Mutating a nanobody against ADP-ribosylation factor

The target was an ADP-ribosylation factor from Porphyridiaceae, a member of a family of small GTPases that regulate membrane traffic.

Target sequence: MGGAMSTAYVDRYRQRNQKSGRRGILIIGLDGAGKTTVTYQITLGKHVNTVPTMGHNKESMKYEGRKLDLFDVGGSMLVRETWRLYARAADAIIFVVDSADTARLEEAALTLKKLFYTDEQLKKPNPGLANTTLLILANKQDAPGALPSSKIERYFEPDSLPCRAAQVVPCDARSGENIQAGLMWLVNEI

Starting nanobody: QVQLQQSGGGLVQAGGSLRLSCAASGRTRSLFQMGWFRQAPGKEREFVGGIVWFNGSTTYADSVRGRFTISRDDAKATVYLQMNSLKPEDTAVYYCATARVAVDVSNPEELNIWGQGTQVTVSS

Computed backbone of the complex, before any changes:
């Protein structure tokens, strides 16, 4: 699968969404951050259609009068190269962070930041994400040693990212705490 | 960057009412919560009440519950504090506050964006 073919699919998907009012949300994060549990909490109690797409699932649902497509893409190094294409197609990104795994916070922050730039020196903003809304879910707040959202902010510096809007919301995906609050903020901004 | 502009204070007799306003400007897309605080002369700043933006959920300090009401106008990015049945002990400078991230609105140490303050004086 060449990049040109994937790029054409992404461009057509974006055009269709712009006209229909449908919104795409990319859900990503490092392995172990809790993406699966977050996706479960987002879809809990809702009618969801699952459609296999290019080795990943697309979850379609209705939320607050909006048609949403959720893209749950894995966090392995090989899959991360495809994140940029999905991010370009999406109106929003949910980046899930393990707030208690402080040893990996710098890795997580750098991984996210790289999406917003086209060069290795992180000097050339990615124009395809300039209108993207970013929700950082500081997950696992129930775990010992979890950092509060203000300290997570220091690692991620969301206001410095070249995107439309960014927010950090502390959450506990196992209980569902603040997942819907974060999602509502995100949907109101797309 | 969000800036907060307050209005609506003044002098009122005990038992009276006032409505305070807190208008946000700038990057208001990041608004997640807004808190109201007050500080009487010689006292520490204390939490009055707060609101969560996305659903309008409100919380109040025990000293004002039942007398004060917080509401919002999403289109104007503005929060109101309706103060009824005012008492002389409500005399204070009132502040609205928020943070750039989602935080516990009742904890002033986590809030880093503050309005300029407005004086409320309740005479006996």
């Amino acid at each position: 699968m060449g990049g040109a073919m994937s790029t054409a699919y992404v461009d057509r998907y974006r055009q269709r969404n712009q006209k229909s009012g449908r919104r795409g949300i990319l859900i990503i994060g490092l392995d172990g951050a809790g993406k699966t549990t977050v996706t479960y909490q987002i879809t809990l109690g809702k009618h969801v259609n699952t459609v296999p797409t290019m080795g990943h699932n697309k979850e379609s649902m209705k939320y607050e009068g909006r048609k949403l497509d959720l893209f749950d893409v894995g966090g392995s190094m090989l899959v991360r190269e495809t994140w940029r294409l999905y991010a370009r197609a999406a109106d929003a990104i949910i980046f899930v962070v393990d707030s208690a795994d402080t040893a990996r916070l710098e890795e997580a922050a750098l991984t996210l930041k790289k999406l917003f730039y086209t060069d290795e020196q992180l000097k050339k903003p990615n124009p395809g994400l300039a209108n993207t809304t970013l929700l950082i879910l500081a997950n696992k707040q129930d775990a010992p040693g979890a950092l509060p959202s203000s300290k997570i902010e220091r690692y991620f510096e969301p206001d410095s990212l070249p995107c439309r809007a960014a927010q950090v919301v502390p959450c506990d995906a196992r209980s569902g705490e603040n997942i819907q609050a974060g999602l509502m903020w995100l949907v109101n901004e797309i | 960057q969000v800036q907060l502009q307050q209005s609506g204070g003044g002098l009122v007799q005990a038992g009276g009412s006032l409505r305070l306003s807190c208008a946000a400007s700038g990057r208001t897309r990041s608004l997640f919560q807004m808190g109201w605080f007050r500080q009487a002369p010689g006292k520490e700043r204390e939490f009055v009440g707060g609101i969560v933006w996305f659903n309008g959920s409100t919380t109040y300090a025990d000293s004002v519950r039942g007398r004060f009401t917080i509401s919002r106008d999403d289109a104007k990015a503005t929060v109101y504090l309706q103060m009824n049945s005012l008492k002389p002990e409500d005399t204070a400078v009132y502040y609205c506050a928020t943070a750039r991230v989602a935080v516990d609105v009742s904890n002033p140490e986590e809030l880093n964006i503050w309005g300029q303050g407005t004086q409320v004086t309740v005479s006996s």

The site comprised a target strand, A165 to P170, with neighbouring loops and helices. Its nonpolar side included V169, A181, M184 and W185, while E153, D159, R164 and E189 supplied charges. Numbering is sequential along each chain rather than by an antibody scheme; residues cited up to 124 belong to the nanobody, and higher ones to the target.

All structures and changes in binding were computed, not measured. Each mutant was built on and compared with the template, the best design so far, which was initially the starting nanobody.

1. F54W+V103N. F54 in CDR2 lay against the target's A181 and M184, and V103 in CDR3 grazed S149. The mutant scored far below the template and had no reliable pose. Tryptophan may have been too bulky for the helix surface, although the polar N103 could also have contributed.

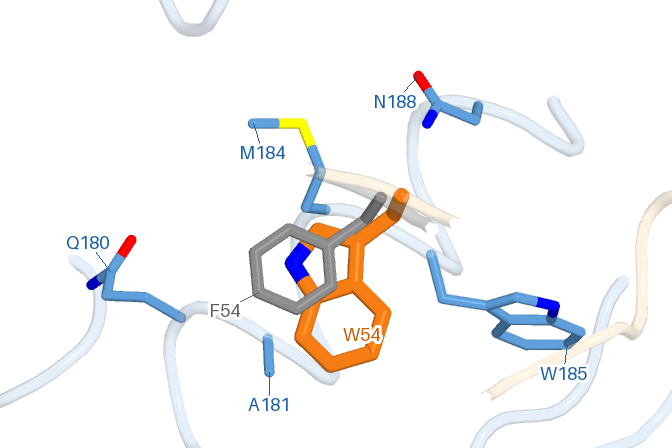
F54W overlaid on the template's pose near A181, M184 and W185, with the old side chain gray, the new one orange and target residues blue. Dashes in these pictures mark polar contacts in a single prediction; the description keeps to bonds found in a majority of the models.

2. R27E+F54Y. R27 in CDR1 only brushed D159, R164 and A165, while F54 rested on A181 and M184. The pair was predicted to improve binding and became the template. Y54 kept those contacts, added W185, and hydrogen-bonded through its backbone to N188. E27 made no lasting contact, and R29 stopped packing against R164. Better seating of the ring on the helix was the likelier source of the gain, though neither mutation was tested alone.

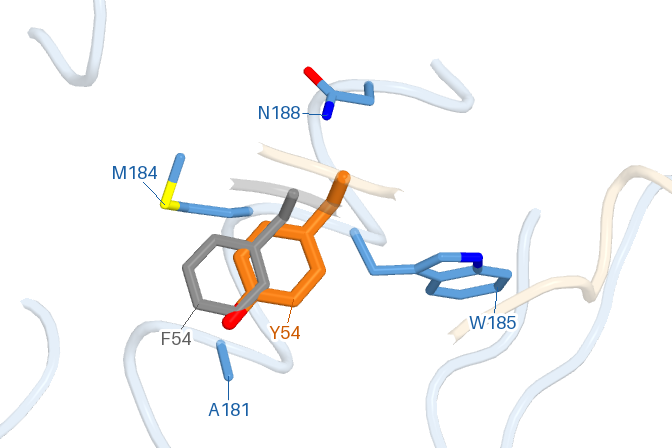
F54Y beside the target's A181, M184, W185 and N188.

3. Y54W+R100Y. Y54 covered A181, M184 and W185. R100 in CDR3 lay against E153, formed a salt bridge with D159 and hydrogen-bonded to A166 and Q167. These mutations were predicted to be very damaging, leaving no dependable pose. Tyrosine could not replace the positive charge beside two acidic residues, and W54 again came under suspicion.

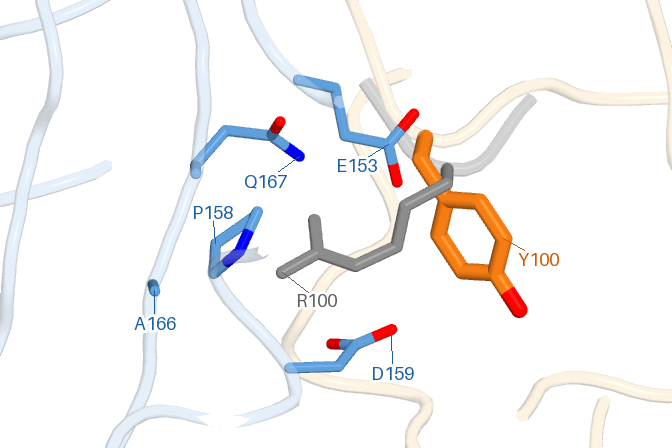
R100Y overlaid on the template's pose near E153, D159 and A166.

4. V101T+V103S. In CDR3, V101 packed against S149, E153 and V168, whereas V103 hardly reached S149. This was a much poorer predicted binder, with an uncertain placement. Threonine is close to valine in shape, so the loss may have reflected added polarity beside V168 or an altered loop conformation.

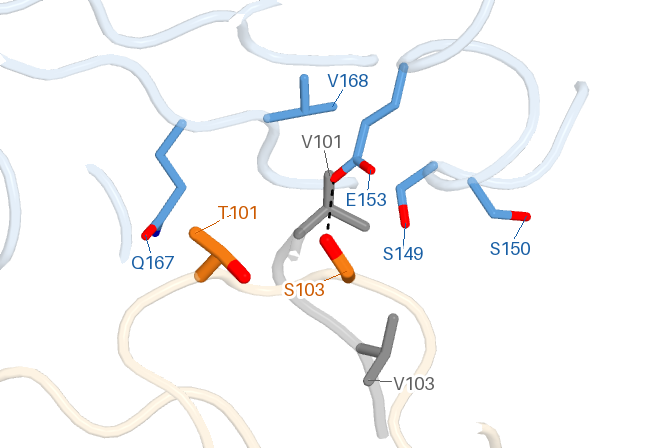
V101T+V103S near the target's S149, E153 and V168.

5. R29S+R100S. R29 in CDR1 touched A165 and E189 and hydrogen-bonded to the backbone of R164, despite their like charges. R100 paired with D159. The double mutation was predicted to impair binding severely, and no credible complex emerged. Serine presumably lacked the reach and charge to stand in for one or both arginines.

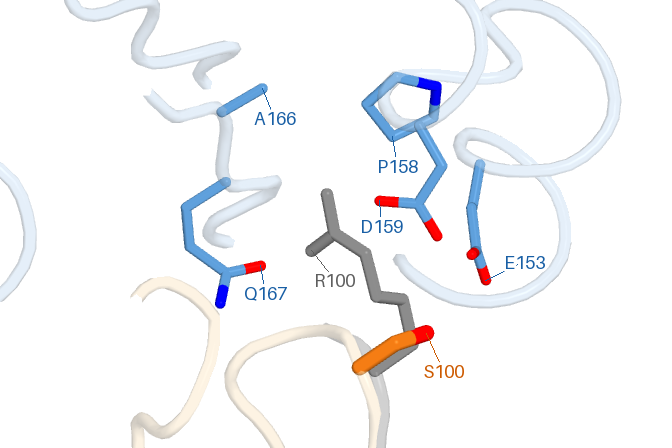
R100S overlaid on the template's pose near E153, D159 and Q167.

6. S30N+F32Y. In CDR1, the backbone of S30 hydrogen-bonded to Q167, and F32 nestled among Q167, V169, A181 and W185. The mutant scored well below the template, without a trustworthy pose. An extra hydroxyl may have fitted badly in this largely nonpolar patch, or asparagine may have crowded the strand.

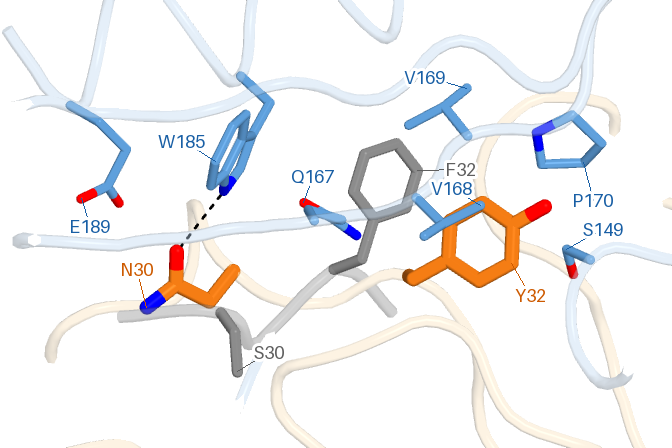
S30N+F32Y near the target's Q167, V169 and W185.

7. Y54N+V101L. Y54 lay along the helix bearing M184 and W185, and V101 sat between S149, E153 and V168. A large impairment of binding was predicted, and the pose was unresolved. Asparagine gave up the aromatic surface facing the helix, a plausible cause, but leucine's different shape could not be excluded.

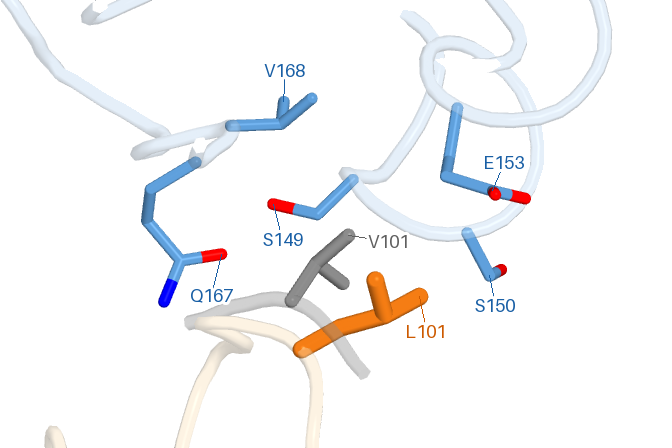
V101L near the target's S149, E153 and V168.

8. R100K+V101S. R100 linked D159 to the strand at A166, while V101 touched S149, E153 and V168. The combination was predicted to be strongly damaging and gave no convincing pose. Keeping a positive charge was therefore not enough in this pairing. Lysine offers fewer hydrogen-bonding options than arginine, and serine removed nonpolar surface; either might have mattered.

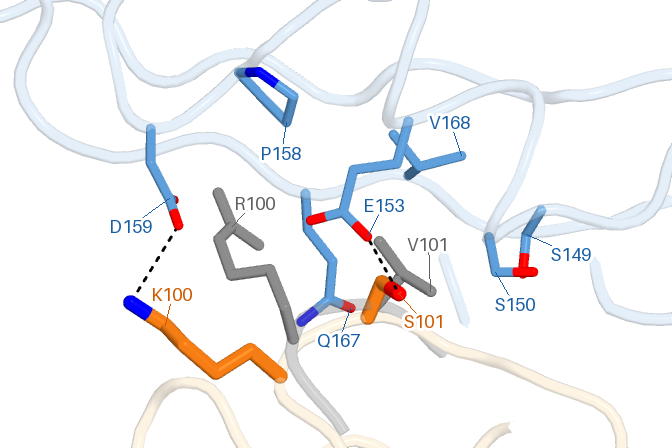
R100K+V101S near the target's E153, D159 and V168.

9. E27R+V101Y. E27 had no persistent partner, and V101 contacted S149, E153 and V168. The mutant scored above the template and replaced it. The restored R27 now hydrogen-bonded to the backbones of P158, D159, L161 and C163, while Y101 spread over S149, S150 and E153. R100 left D159 and A166 and formed a salt bridge with E153. S30 gained a hydrogen bond to A166, L31 gained one to W185, and R29 packed against R164 again. Arginine suits exposed backbone carbonyls, but it had barely engaged this loop at the start, so the benefit probably involved a wider rearrangement.

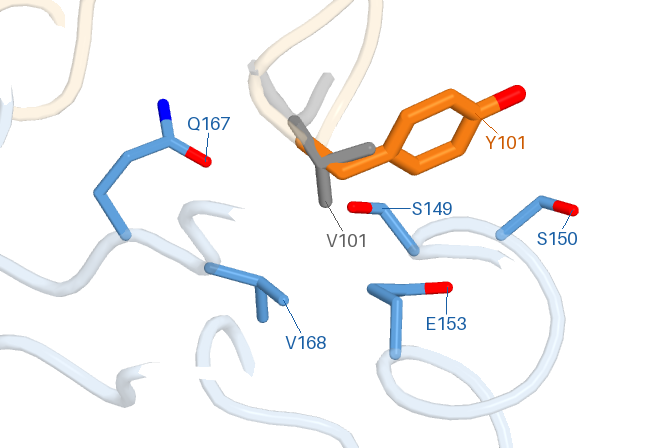
V101Y beside the target's S149, S150, E153 and V168.

10. R29Y+R100H. R29 rested against the like-charged R164, and R100 paired with E153. The result was a far poorer predicted binder that could not be placed with confidence. Any relief of repulsion at R164 was apparently outweighed, perhaps because histidine, shorter and mostly neutral, could not sustain the salt bridge.

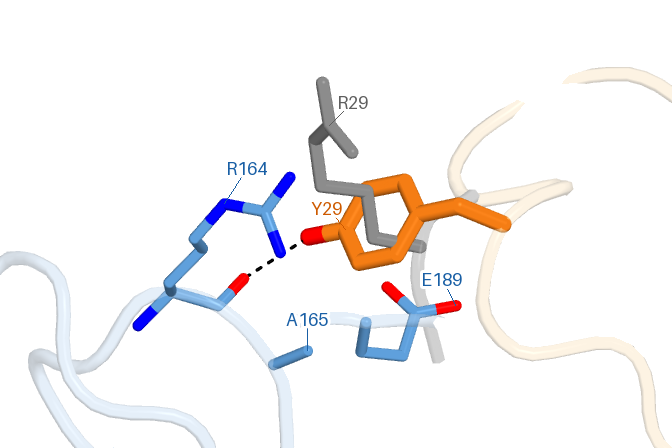
R29Y near the target's R164, A165 and E189.

11. A102M+L111M. In CDR3, A102 touched V169 and hydrogen-bonded through its backbone to Q167 and the V168 backbone, while L111 had no regular target contact. The pair was predicted to be advantageous and was carried forward as the template. M102 retained the V168 bond and extended across V169, P170 and N178. The Q167 bond was now made by the Y101 backbone; Y101 also gained V168, and R27 gained A165. M111 stayed off the interface, so the flexible M102 covering more surface was the likelier explanation, though an indirect role for M111 remained possible.

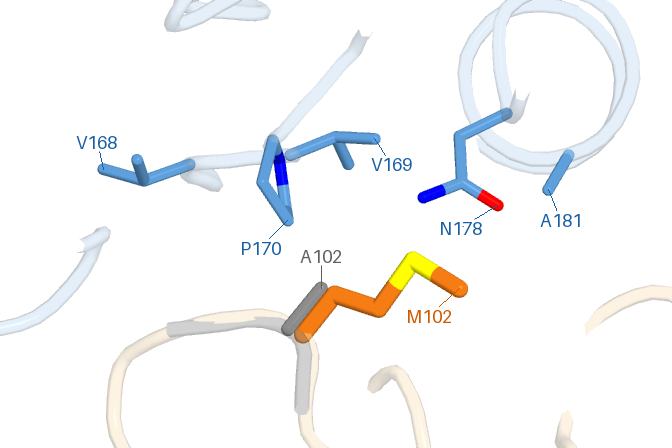
A102M beside the target's V169, P170 and N178.

12. Y54F+Y101I. Y54 contacted A181, M184, W185 and N188, and Y101 spanned S149, S150, E153 and V168. This mutant scored far below the template, and its orientation was unclear. F54 had supported a pose in the starting design, which cast more suspicion on isoleucine. However, the similar valine had once served at 101, so the contacts did not fully explain the drop.

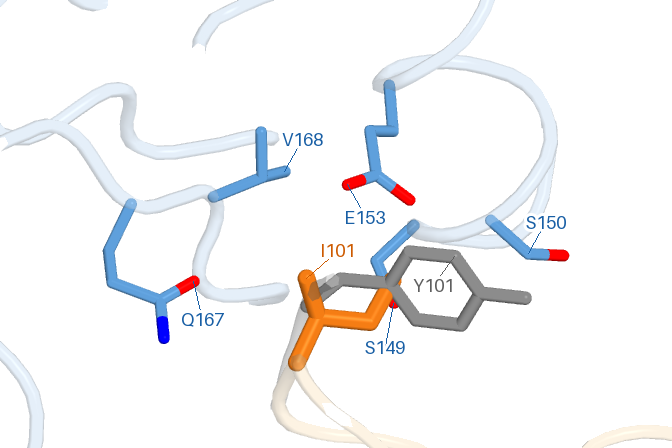
Y101I near the target's S149, S150, E153 and V168.

13. L31R+Y54N. L31 in CDR1 hydrogen-bonded to W185 through its backbone, and the Y54 ring packed on the same helix. Together the mutations were predicted to impair binding greatly, with no well-defined complex. As in mutant 7, losing the ring was a plausible cause, and a new charge at 31 may also have disturbed CDR1.

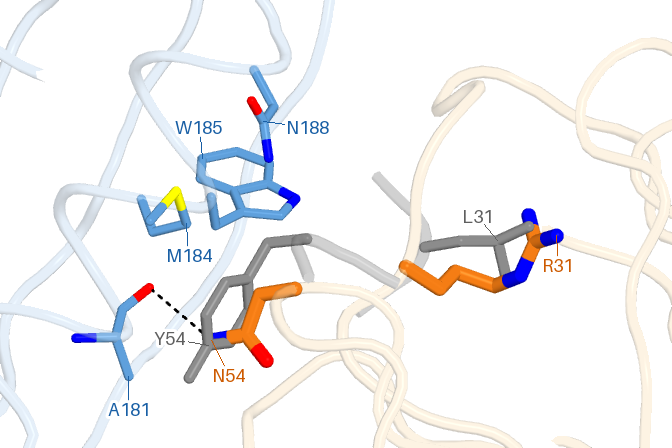
L31R+Y54N near the target's M184, W185 and N188.

14. R29Q+S30E. R29 lay beside R164, while S30 hydrogen-bonded to Q167 and, through its side chain, to the A166 backbone. The mutant was a much poorer predicted binder and lacked a reliable pose. Glutamate is longer than serine and cannot normally donate a hydrogen bond, so it probably suited the strand edge badly. The effect of Q29 could not be separated.

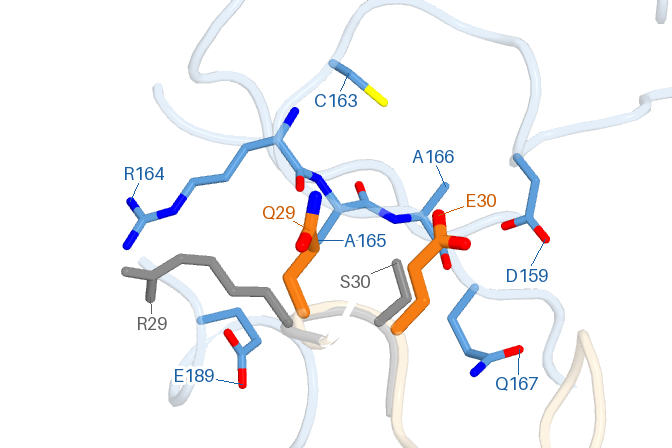
R29Q+S30E overlaid on the template's pose near R164, A166 and Q167.

15. S30D+F32H. S30 held the strand at A166 and Q167, and F32 covered the patch around V169, A181 and W185. The prediction was that these mutations were highly damaging, and no pose was dependable. Aspartate likely forfeited the bond to A166, while histidine offered a smaller, more polar ring to a hydrophobic surface.

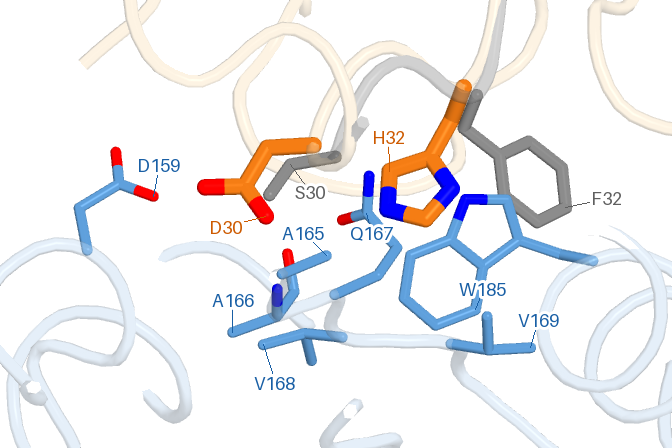
S30D+F32H overlaid on the template's pose near A166, V169 and W185.

16. M102F+D104V. M102 bonded to the V168 backbone and reached V169, P170 and N178; D104 in CDR3 had no consistent target contact. The mutant scored far below the template. F102 kept the backbone bond and the V169 and P170 contacts but missed N178, and V104 remained off the interface. R27 lost A165, and Y54 lost A181. A rigid ring may have shifted the nanobody, or valine may have unsettled CDR3, but these modest contact changes hardly explained so large a fall.

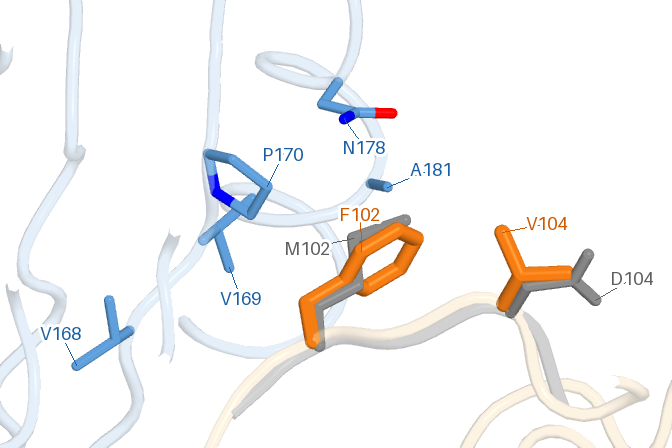
M102F+D104V near the target's V169, P170 and N178.

The best design overall was mutant 11, a far better predicted binder than the starting nanobody, with a confidently modelled interface. It carried F54Y+V101Y+A102M+L111M, with position 27 returned to arginine.

Final nanobody: QVQLQQSGGGLVQAGGSLRLSCAASGRTRSLFQMGWFRQAPGKEREFVGGIVWYNGSTTYADSVRGRFTISRDDAKATVYLQMNSLKPEDTAVYYCATARYMVDVSNPEEMNIWGQGTQVTVSS

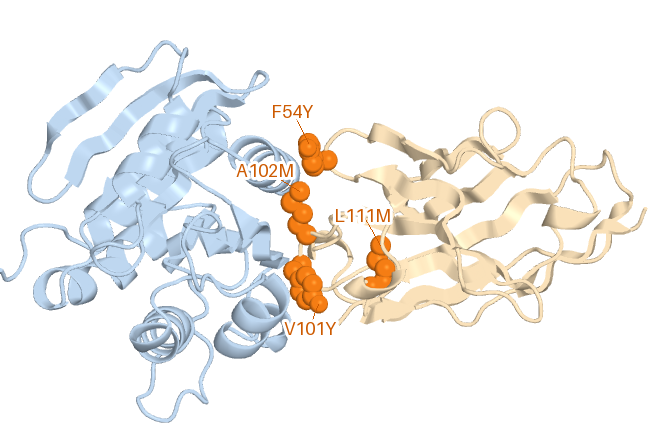
The whole final complex, with the target pale blue, the nanobody pale orange and side chains that differ from the start as orange spheres.

For this target, the predictions favored a binder that held the central strand by hydrogen bonds, from a small serine at 30 and the backbone at 101 and 102, with packing on either side. F32 and Y54 provided aromatic cover for the A181 and W185 surface, Y101 covered S149 to E153, and a long, flexible M102 reached P170 and N178. Arginine suited position 27, facing the backbone of P158 to C163, and position 100, facing an acidic partner. R29 stayed despite neighbouring R164, though every replacement came with a change at 30 or 100.

The predictions disfavored mutants with larger or acidic residues at 30, more polar rings at 32, tryptophan or asparagine at 54, any tested replacement of R100, threonine, serine, leucine or isoleucine at 101, or phenylalanine at 102. Because mutations always came in pairs, each of these preferences remained an inference.